# Fitting a nanobody to a nucleotidyltransferase domain

The surface this nanobody covers is a patch of helix and loop on a nucleotidyltransferase domain-containing protein from Flavobacteriaceae. Greasy helical side chains lie beside two neighbouring aromatic rings, with acidic residues along the edge.

Target: MTNKTLNRIINYIKIVADPESIILFGSFAKGNNNLHSDIDLLLIMEDVYFKNILVNQISHFISELSLRSDVLIHSKKEIEIANKDSFSFLGSIIKEGKIIYTKLR

Starting nanobody: EVQLVESGGGLVQAGGSLRLFCAASGFTVSKYYVAWLRQAPGKRREWVALITRGGFPIYADSVKDRFTISRDNAKNTVSLQMNSLKPEDTAIYFCARSASLGTLLWGQGTQVTVSS

Structure prediction before any mutation:
Amino acid sequence: MTNKTLNRIINYIKIVADPESIILFGSFAKGNNNLHSDIDLLLIMEDVYFKNILVNQISHFISELSLRSDVLIHSKKEIEIANKDSFSFLGSIIKEGKIIYTKLR
Amino acid sequence: EVQLVESGGGLVQAGGSLRLFCAASGFTVSKYYVAWLRQAPGKRREWVALITRGGFPIYADSVKDRFTISRDNAKNTVSLQMNSLKPEDTAIYFCARSASLGTLLWGQGTQVTVSS
Repeated sequence: MTNKTLNRIINYIKIVADPESIILFGSFAKGNNNLHSDIDLLLIMEDVYFKNILVNQISHFISELSLRSDVLIHSKKEIEIANKDSFSFLGSIIKEGKIIYTKLR
Repeated sequence: EVQLVESGGGLVQAGGSLRLFCAASGFTVSKYYVAWLRQAPGKRREWVALITRGGFPIYADSVKDRFTISRDNAKNTVSLQMNSLKPEDTAIYFCARSASLGTLLWGQGTQVTVSS
């Protein structure tokens, strides 16, 4: 996957979900850039009530780029709680993932 | 006080069109996700359309290509244009936004009845 393609995905997510930040995790976060790698994304959002609808929409867009993805959405509060427990799956994403977008003020 | 008021419902023949309006007060509509939901007699309430904070529309498969959600920030309203109406679209339609603790804030609803 190219940096151009990643930027297209980030820009789409910004329009659709307006997240506070996006964290890349999994193989791409570790620098494993091959044709079979999944795009694994954590979106930190203020309002997560409709997260399942947003996940489906974003995952579909990424699939149209012939990429596989795992898209997660969590609130800032959920992130704060998970940050205190590094044994959880979400806690590990926060510690090992790469922030690729943060909303500017 | 935070409030959502739906309007524009009525009786319409199959194949016809109807436009619903959701007037928001006490909050700025563009700062929230706003959805249309509907409930038919004897059925669970189901999601119909969503407009995101950025104005991006998303639709349930059952109404895709027939319904259009839009937002008017100057009037602080969200609307639902419903075309090619079918008897299966008969329901009470609710406008909703998210509230604290994972709940919805919604209005009283507006009845849409589609006759064959």

All structures and binding outcomes here are computed by modelling the interface, and none is measured. Residues are numbered sequentially along each chain, without an antibody numbering scheme. Each variant makes one swap in the parent, the best nanobody so far.

## 1. F56L

Does F56L give tighter, looser or the same binding?

Prediction: Much looser.

In CDR2, the binder's F56 spreads its ring across target Y12, V16 and Q57. Leucine retains only V16. It is still hydrophobic, but probably lacks the breadth to bridge the two helices that carry these residues. F56 stays.

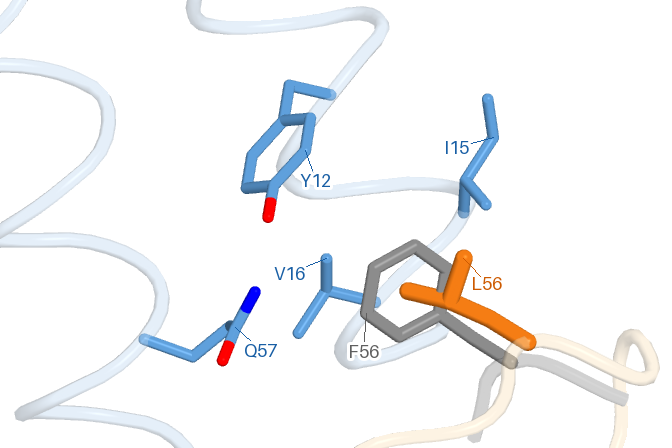
F56L beside target Y12, I15, V16 and Q57, with the old side chain gray, the new one orange and target residues blue. Throughout, dashed lines are the polar contacts of just the one model drawn; some don't hold up in repeat predictions, and the text doesn't count them.

## 2. S98T

Does the S98T variant gain or lose affinity?

Prediction: Neither; affinity is about the same.

The binder's S98, in CDR3, hydrogen-bonds to target D47 and rests against Y49. Threonine keeps the hydroxyl and the bond, but packs against target D47 and F50 in place of Y49. The trade appears even, and the parent keeps serine.

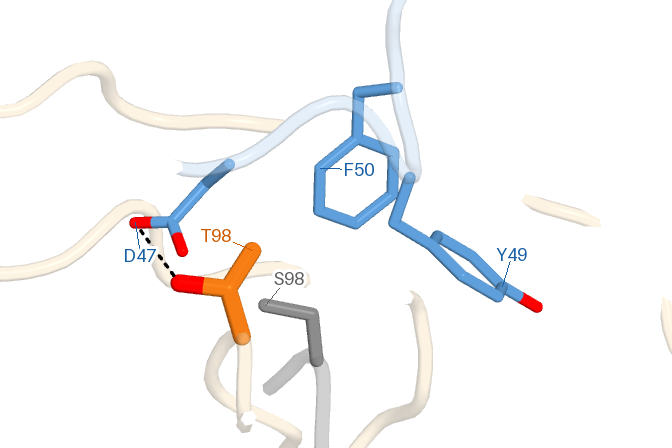
S98T with target D47, Y49 and F50.

## 3. L50Y

Is binding impaired by L50Y?

Prediction: Yes, severely.

The binder's L50, in CDR2, nestles against target F50 and I53, a natural hydrophobic match. With tyrosine, the model cannot place the nanobody reliably. A long, rigid ring may not fit here, though there are no dependable contacts to confirm it. Leucine remains.

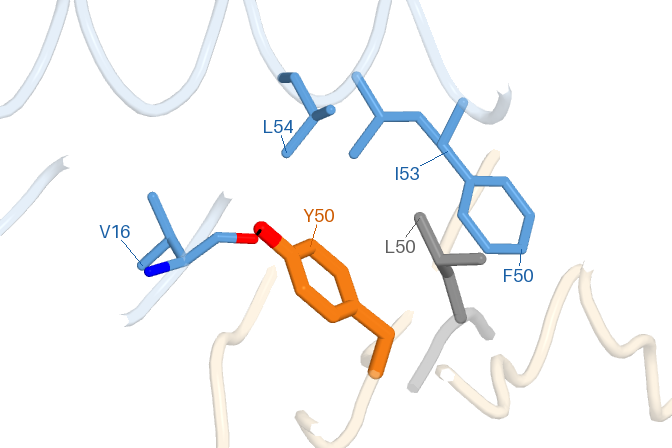
L50Y with target V16, F50, I53 and L54.

## 4. G102K

Does G102K make the association less stable?

Prediction: No, it becomes more stable.

Position 102 in CDR3 only grazes target Y49, whether it holds glycine or lysine, so its contacts don't explain the gain. Lysine might alter the loop's shape or complement the target's nearby acids, but it forms no salt bridge. This variant becomes the parent.

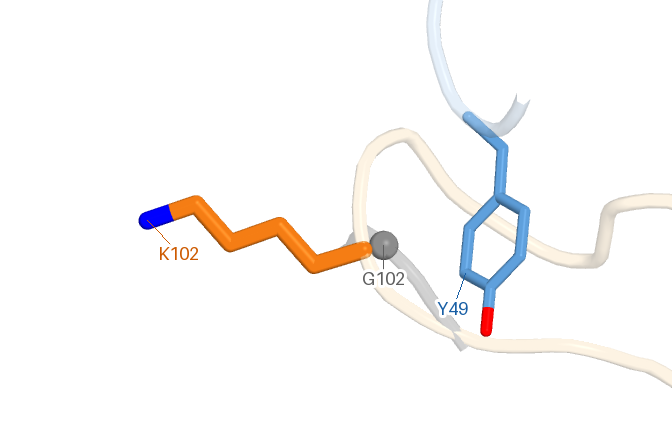
G102K next to target Y49.

## 5. Y33S

Would you expect Y33S to destabilise the complex?

Prediction: No, stability likely stays about the same.

In CDR1, the binder's Y33 hydrogen-bonds to the backbone of target A17 and lies against M45, D47, F50 and L54. Serine holds on to F50 alone, while binder S98 picks up contact with target Y49. Shedding so much at no clear cost suggests that tyrosine contributes less than its contacts imply. With no gain either, the swap is dropped.

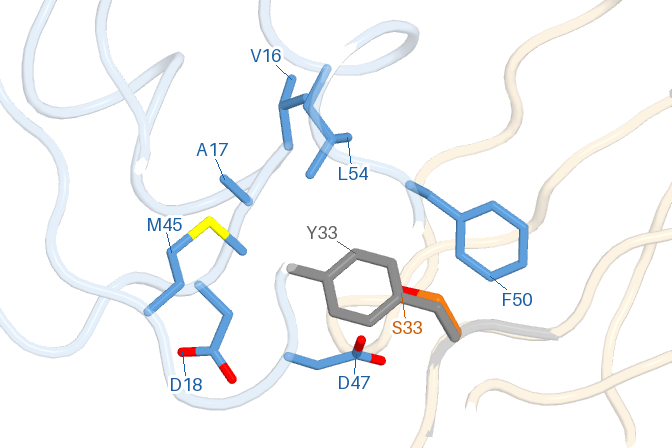
Y33S among target V16, A17, D18, M45, D47, F50 and L54.

## 6. I58T

What is the verdict on I58T: tighter, looser or the same?

Prediction: Far looser.

The binder's I58, in CDR2, sits against I53 and Q57 on a target helix. Threonine shares its branching near the backbone but is smaller and polar, and the binding position becomes uncertain. Branching alone seems insufficient, and the parent is unchanged.

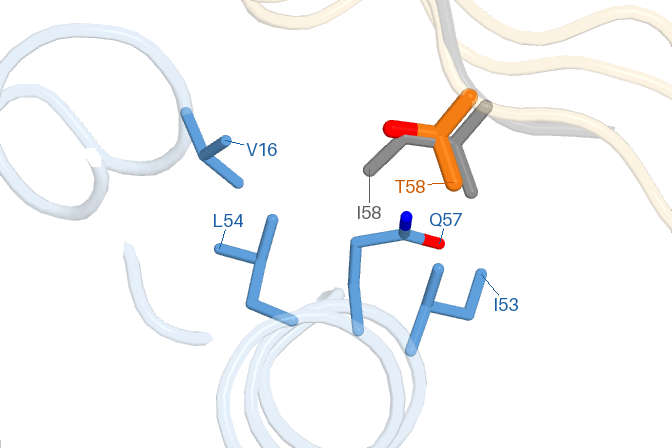
I58T with target V16, I53, L54 and Q57.

## 7. K102L

Is affinity gained or lost with K102L?

Prediction: It is lost.

Like lysine, leucine merely brushes target Y49. Elsewhere, binder L101 gains contact with target V48, while binder T52 loses its hydrogen bond to the backbone of target V16. The preference for lysine over both glycine and leucine could reflect charge or an indirect effect on the fit. K102 stays.

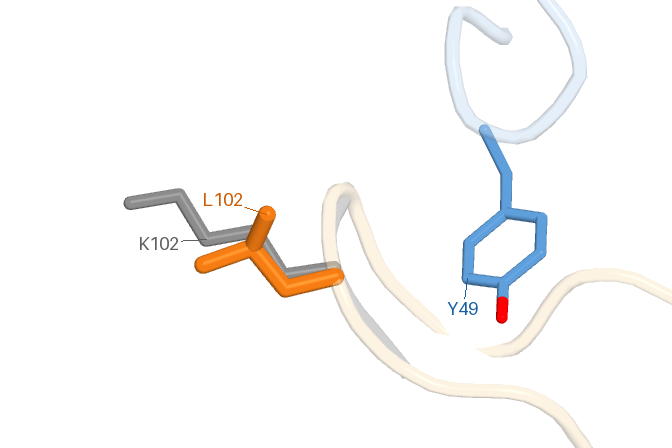
K102L next to target Y49.

## 8. I58L

Does I58L impair binding?

Prediction: Yes, badly.

Leucine has the same atoms as isoleucine and still touches target I53 and Q57. Its neighbours fare worse: binder T52 loses its bond to the target V16 backbone, and binder F56 loses target Y12. Moving the branch point may nudge CDR2 out of alignment. Isoleucine is retained.

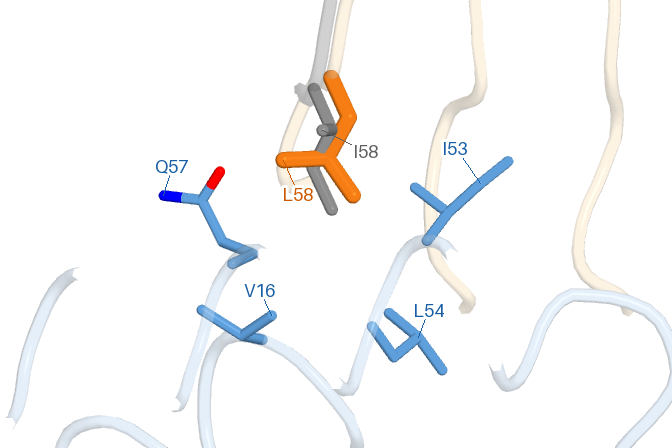
I58L with target V16, I53, L54 and Q57.

## 9. L104Y

Is the association less stable with L104Y?

Prediction: Yes, much less stable.

In this parent, the binder's L104 in CDR3 leans on both target rings, Y49 and F50. Tyrosine reaches both too, but binder T52 loses its hydrogen bond and packing with target V16, and binder F56 loses target Q57. The larger ring may shift the whole nanobody at CDR2's expense. The swap is discarded.

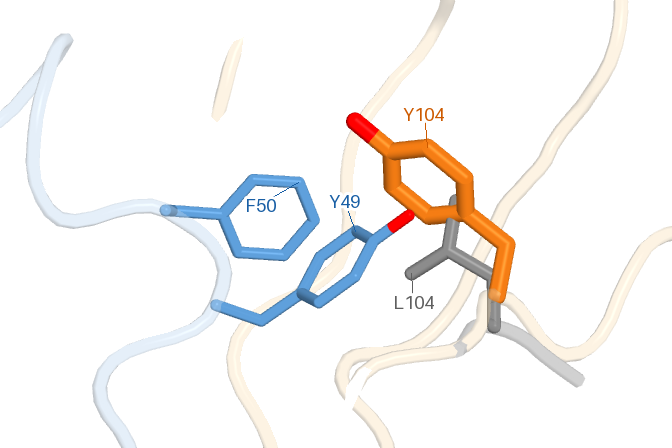
L104Y against target Y49 and F50.

## 10. I58N

Would you expect I58N to destabilise the complex?

Prediction: Yes, it is likely strongly destabilised.

Asparagine brings a polar amide to the spot where binder I58 meets target I53 and Q57, and no reliable arrangement emerges. An amide could in principle bond to glutamine, but is presumably a poor substitute for isoleucine's hydrophobic fit. I58 stays.

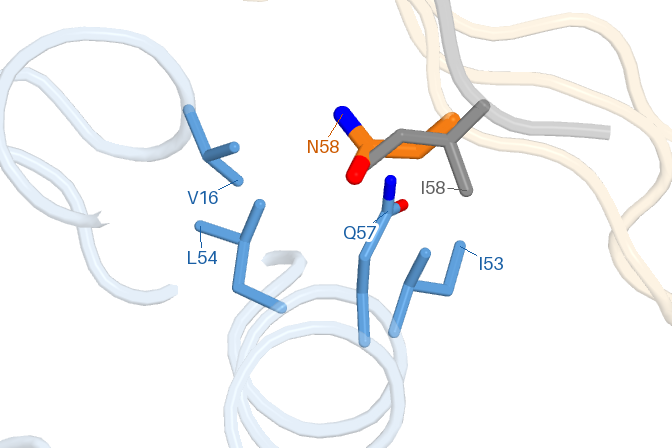
I58N with target V16, I53, L54 and Q57.

## 11. I58Y

Is binding tighter, looser or the same with I58Y?

Prediction: Much looser.

Tyrosine offers target I53 and Q57 a larger surface, yet the modelled complex is too uncertain to read. With smaller, polar, rearranged and larger side chains all faring badly, this site seems to need both the shape and the greasiness of isoleucine, which the parent keeps.

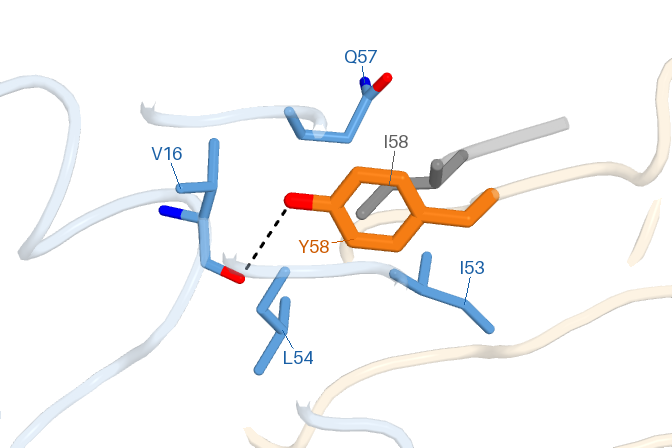
I58Y with target V16, I53, L54 and Q57.

## 12. L50G

Does the L50G variant gain or lose affinity?

Prediction: It loses a great deal.

Glycine removes the binder side chain that meets target F50 and I53, and the nanobody has no convincing placement. An unfilled gap or a floppier CDR2 could be responsible. Together with tyrosine, this points to a need for moderate bulk. L50 remains.

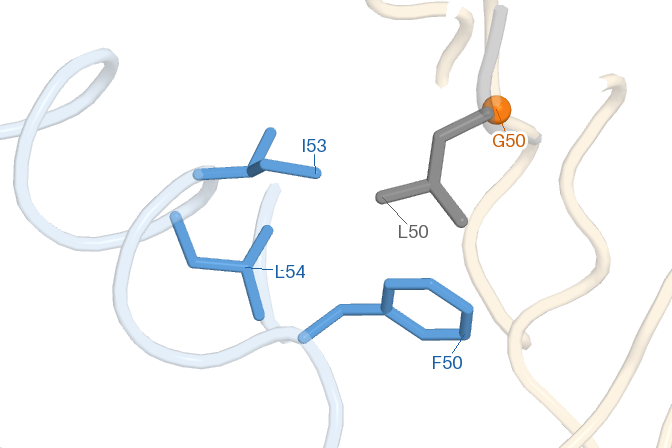
L50G with target F50, I53 and L54.

## 13. L104S

Is binding impaired by L104S?

Prediction: Yes, heavily.

Serine gives up leucine's hold on target Y49 and F50 and makes no lasting contact of its own. Binder Y33 trades target D47 for A17, and binder S98 gains target F50. Meanwhile, binder T52 loses its bond to target V16, and binder R53 its salt bridge to target E46. Serine is probably too small and polar to support the rings, so leucine stays.

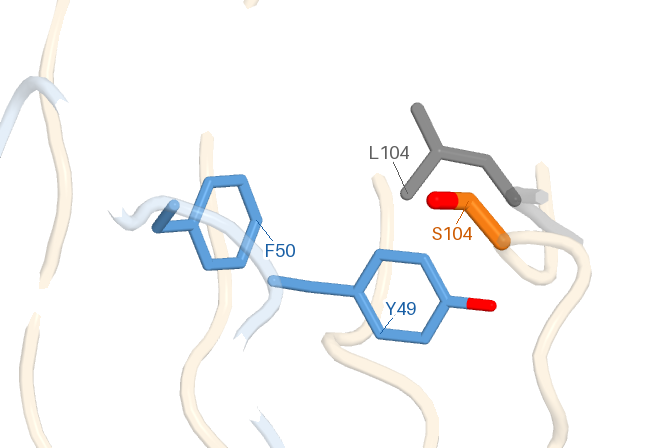
L104S with target Y49 and F50.

## 14. L104V

Does L104V make the association less stable?

Prediction: Yes, far less stable.

Valine is hydrophobic but shorter, touching target Y49 and missing F50. Binder S98 picks up that ring, but the bond from binder T52 to target V16 and the bridge from binder R53 to target E46 go again. Leucine's size seems to seat the wider interface better than anything larger or smaller tried here, and it is kept.

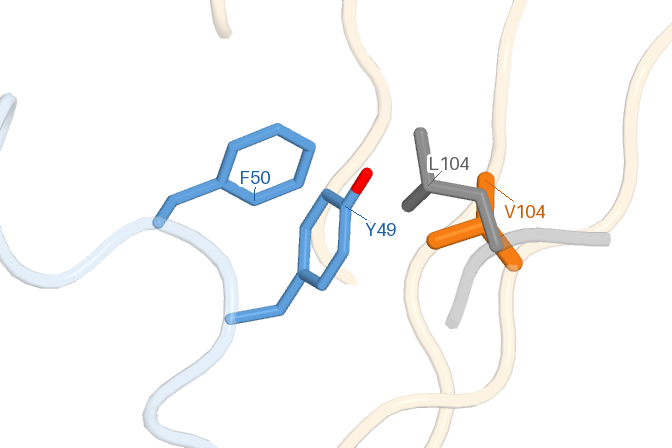
L104V with target Y49 and F50.

## 15. S98Y

Would you expect S98Y to destabilise the complex?

Prediction: Yes, likely by a wide margin.

The binder's S98 hydrogen-bonds to target D47. Tyrosine also has a hydroxyl, but carries it much farther out, and the model settles on no trustworthy complex. Since threonine is tolerated, the site probably needs its hydroxyl on a short side chain. S98 stays.

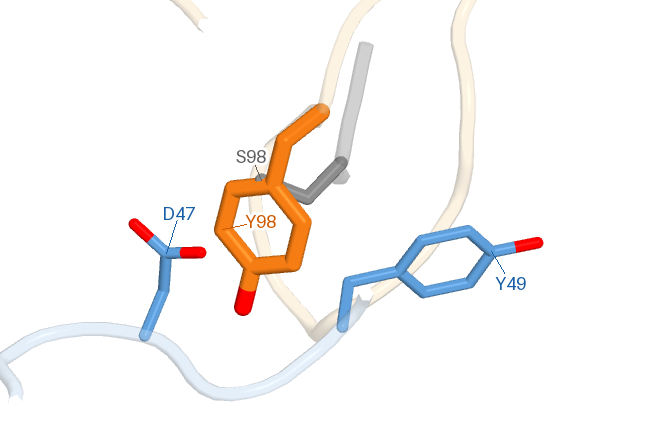
S98Y with target D47 and Y49.

## 16. L50E

What is the verdict on L50E: tighter, looser or the same?

Prediction: Far looser.

Glutamate puts a negative charge where binder L50 meets target F50 and I53, and the docking becomes unreliable. Burying a charge against hydrophobic residues is generally costly, so this position probably needs nonpolar character as well as suitable size. The swap is dropped.

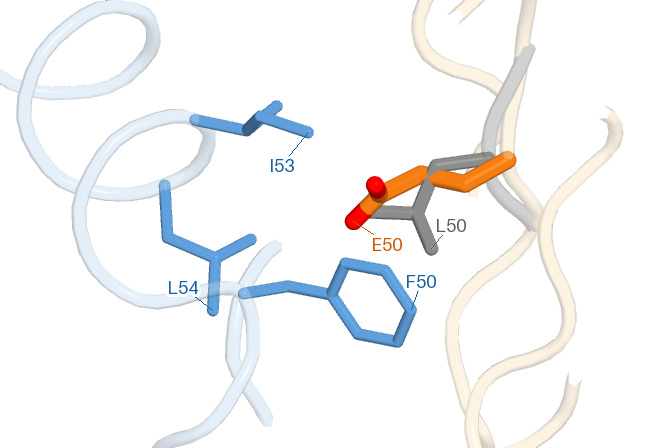
L50E laid onto the parent's pose, with target F50, I53 and L54.

## 17. Y33M

Does Y33M gain or lose affinity for the target?

Prediction: It gains affinity.

Methionine preserves packing with target D47, F50 and L54, but gives up M45 and the hydrogen bond to the A17 backbone. Binder R53 also loses its salt bridge to target E46. A flexible, nonpolar chain may settle against target F50 and L54 more comfortably than tyrosine, while covering more than serine. M33 joins K102 in the new parent.

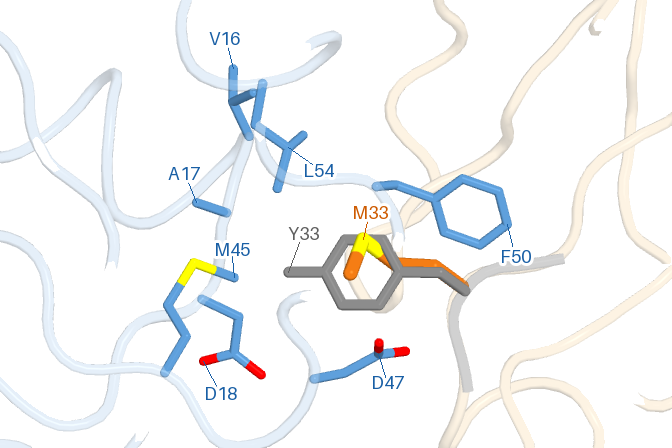
Y33M among target V16, A17, D18, M45, D47, F50 and L54.

## 18. M33E

Does M33E impair binding?

Prediction: Yes, severely.

Glutamate keeps target F50, leaves D47 and L54, touches V48 and hydrogen-bonds to the backbone of Y49 and F50. Binder R53 gains a bond to the target E46 backbone and escapes the like charge of K103, but loses its salt bridge to D18. Binder S98 also loses its bond to target D47. The new bonds apparently cannot pay for placing an acid in a greasy site bordered by acids. M33 stays.

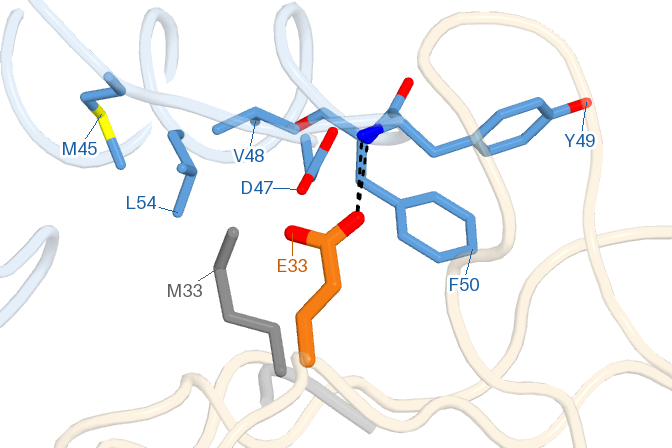
M33E among target M45, D47, V48, Y49, F50 and L54.

## 19. L50G

With M33 in the parent, does L50G make the association less stable?

Prediction: Yes, it becomes less stable.

Glycine has no sustained contact with the target, forfeiting leucine's packing on F50 and I53. The binder's framework W47 now touches target F50, while binder M33 loses target D47. The penalty is milder than with Y33, so methionine may cushion the loss, but leucine is still preferred and stays.

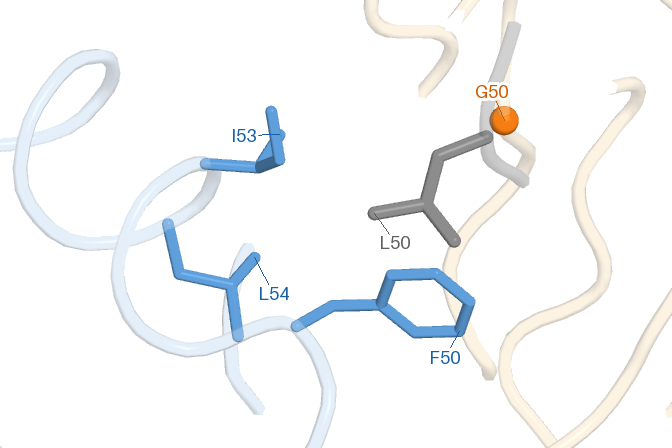
L50G with target F50, I53 and L54.

## What this target wants

The best design carries Y33M/G102K. It is predicted to bind far better than the starting nanobody, with a confidently modelled interface.

Final nanobody: EVQLVESGGGLVQAGGSLRLFCAASGFTVSKYMVAWLRQAPGKRREWVALITRGGFPIYADSVKDRFTISRDNAKNTVSLQMNSLKPEDTAIYFCARSASLKTLLWGQGTQVTVSS

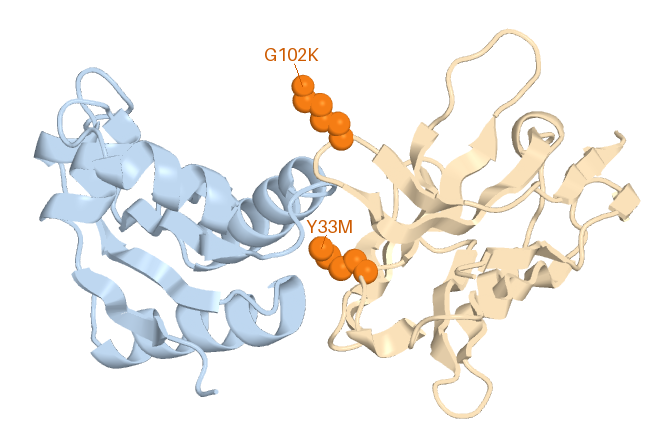
The final complex, with the target pale blue, the binder pale orange and the side chains that differ from the start shown as orange spheres.

The predictions favor closely fitted hydrophobic side chains around target F50 and I53. On the binder, that means flexible methionine at 33, leucine at 50, isoleucine at 58 and leucine at 104, which spans target Y49 and F50. Position 56 does better with a broad aromatic ring, which in the final model covers target Y12, I15, V16 and Q57. Binder A35 and W47 add packing, though neither is varied.

Among polar residues, the predictions favor a short hydroxyl side chain at binder position 98 for target D47, and lysine at 102 for reasons the contacts leave open. Binder R53 ends up forming salt bridges to target D18 and E20. Binder T52's bond to the target V16 backbone looks like a useful sign of good seating, since several weaker variants lose it.

The models disfavor acids at binder positions 33 and 50, an empty space at 50, smaller side chains at 56, 58 and 104, and tyrosine at 50, 58, 98 or 104. Even a swap as mild as I58L can keep its own contacts while disturbing its neighbours', so judge each change across the whole interface.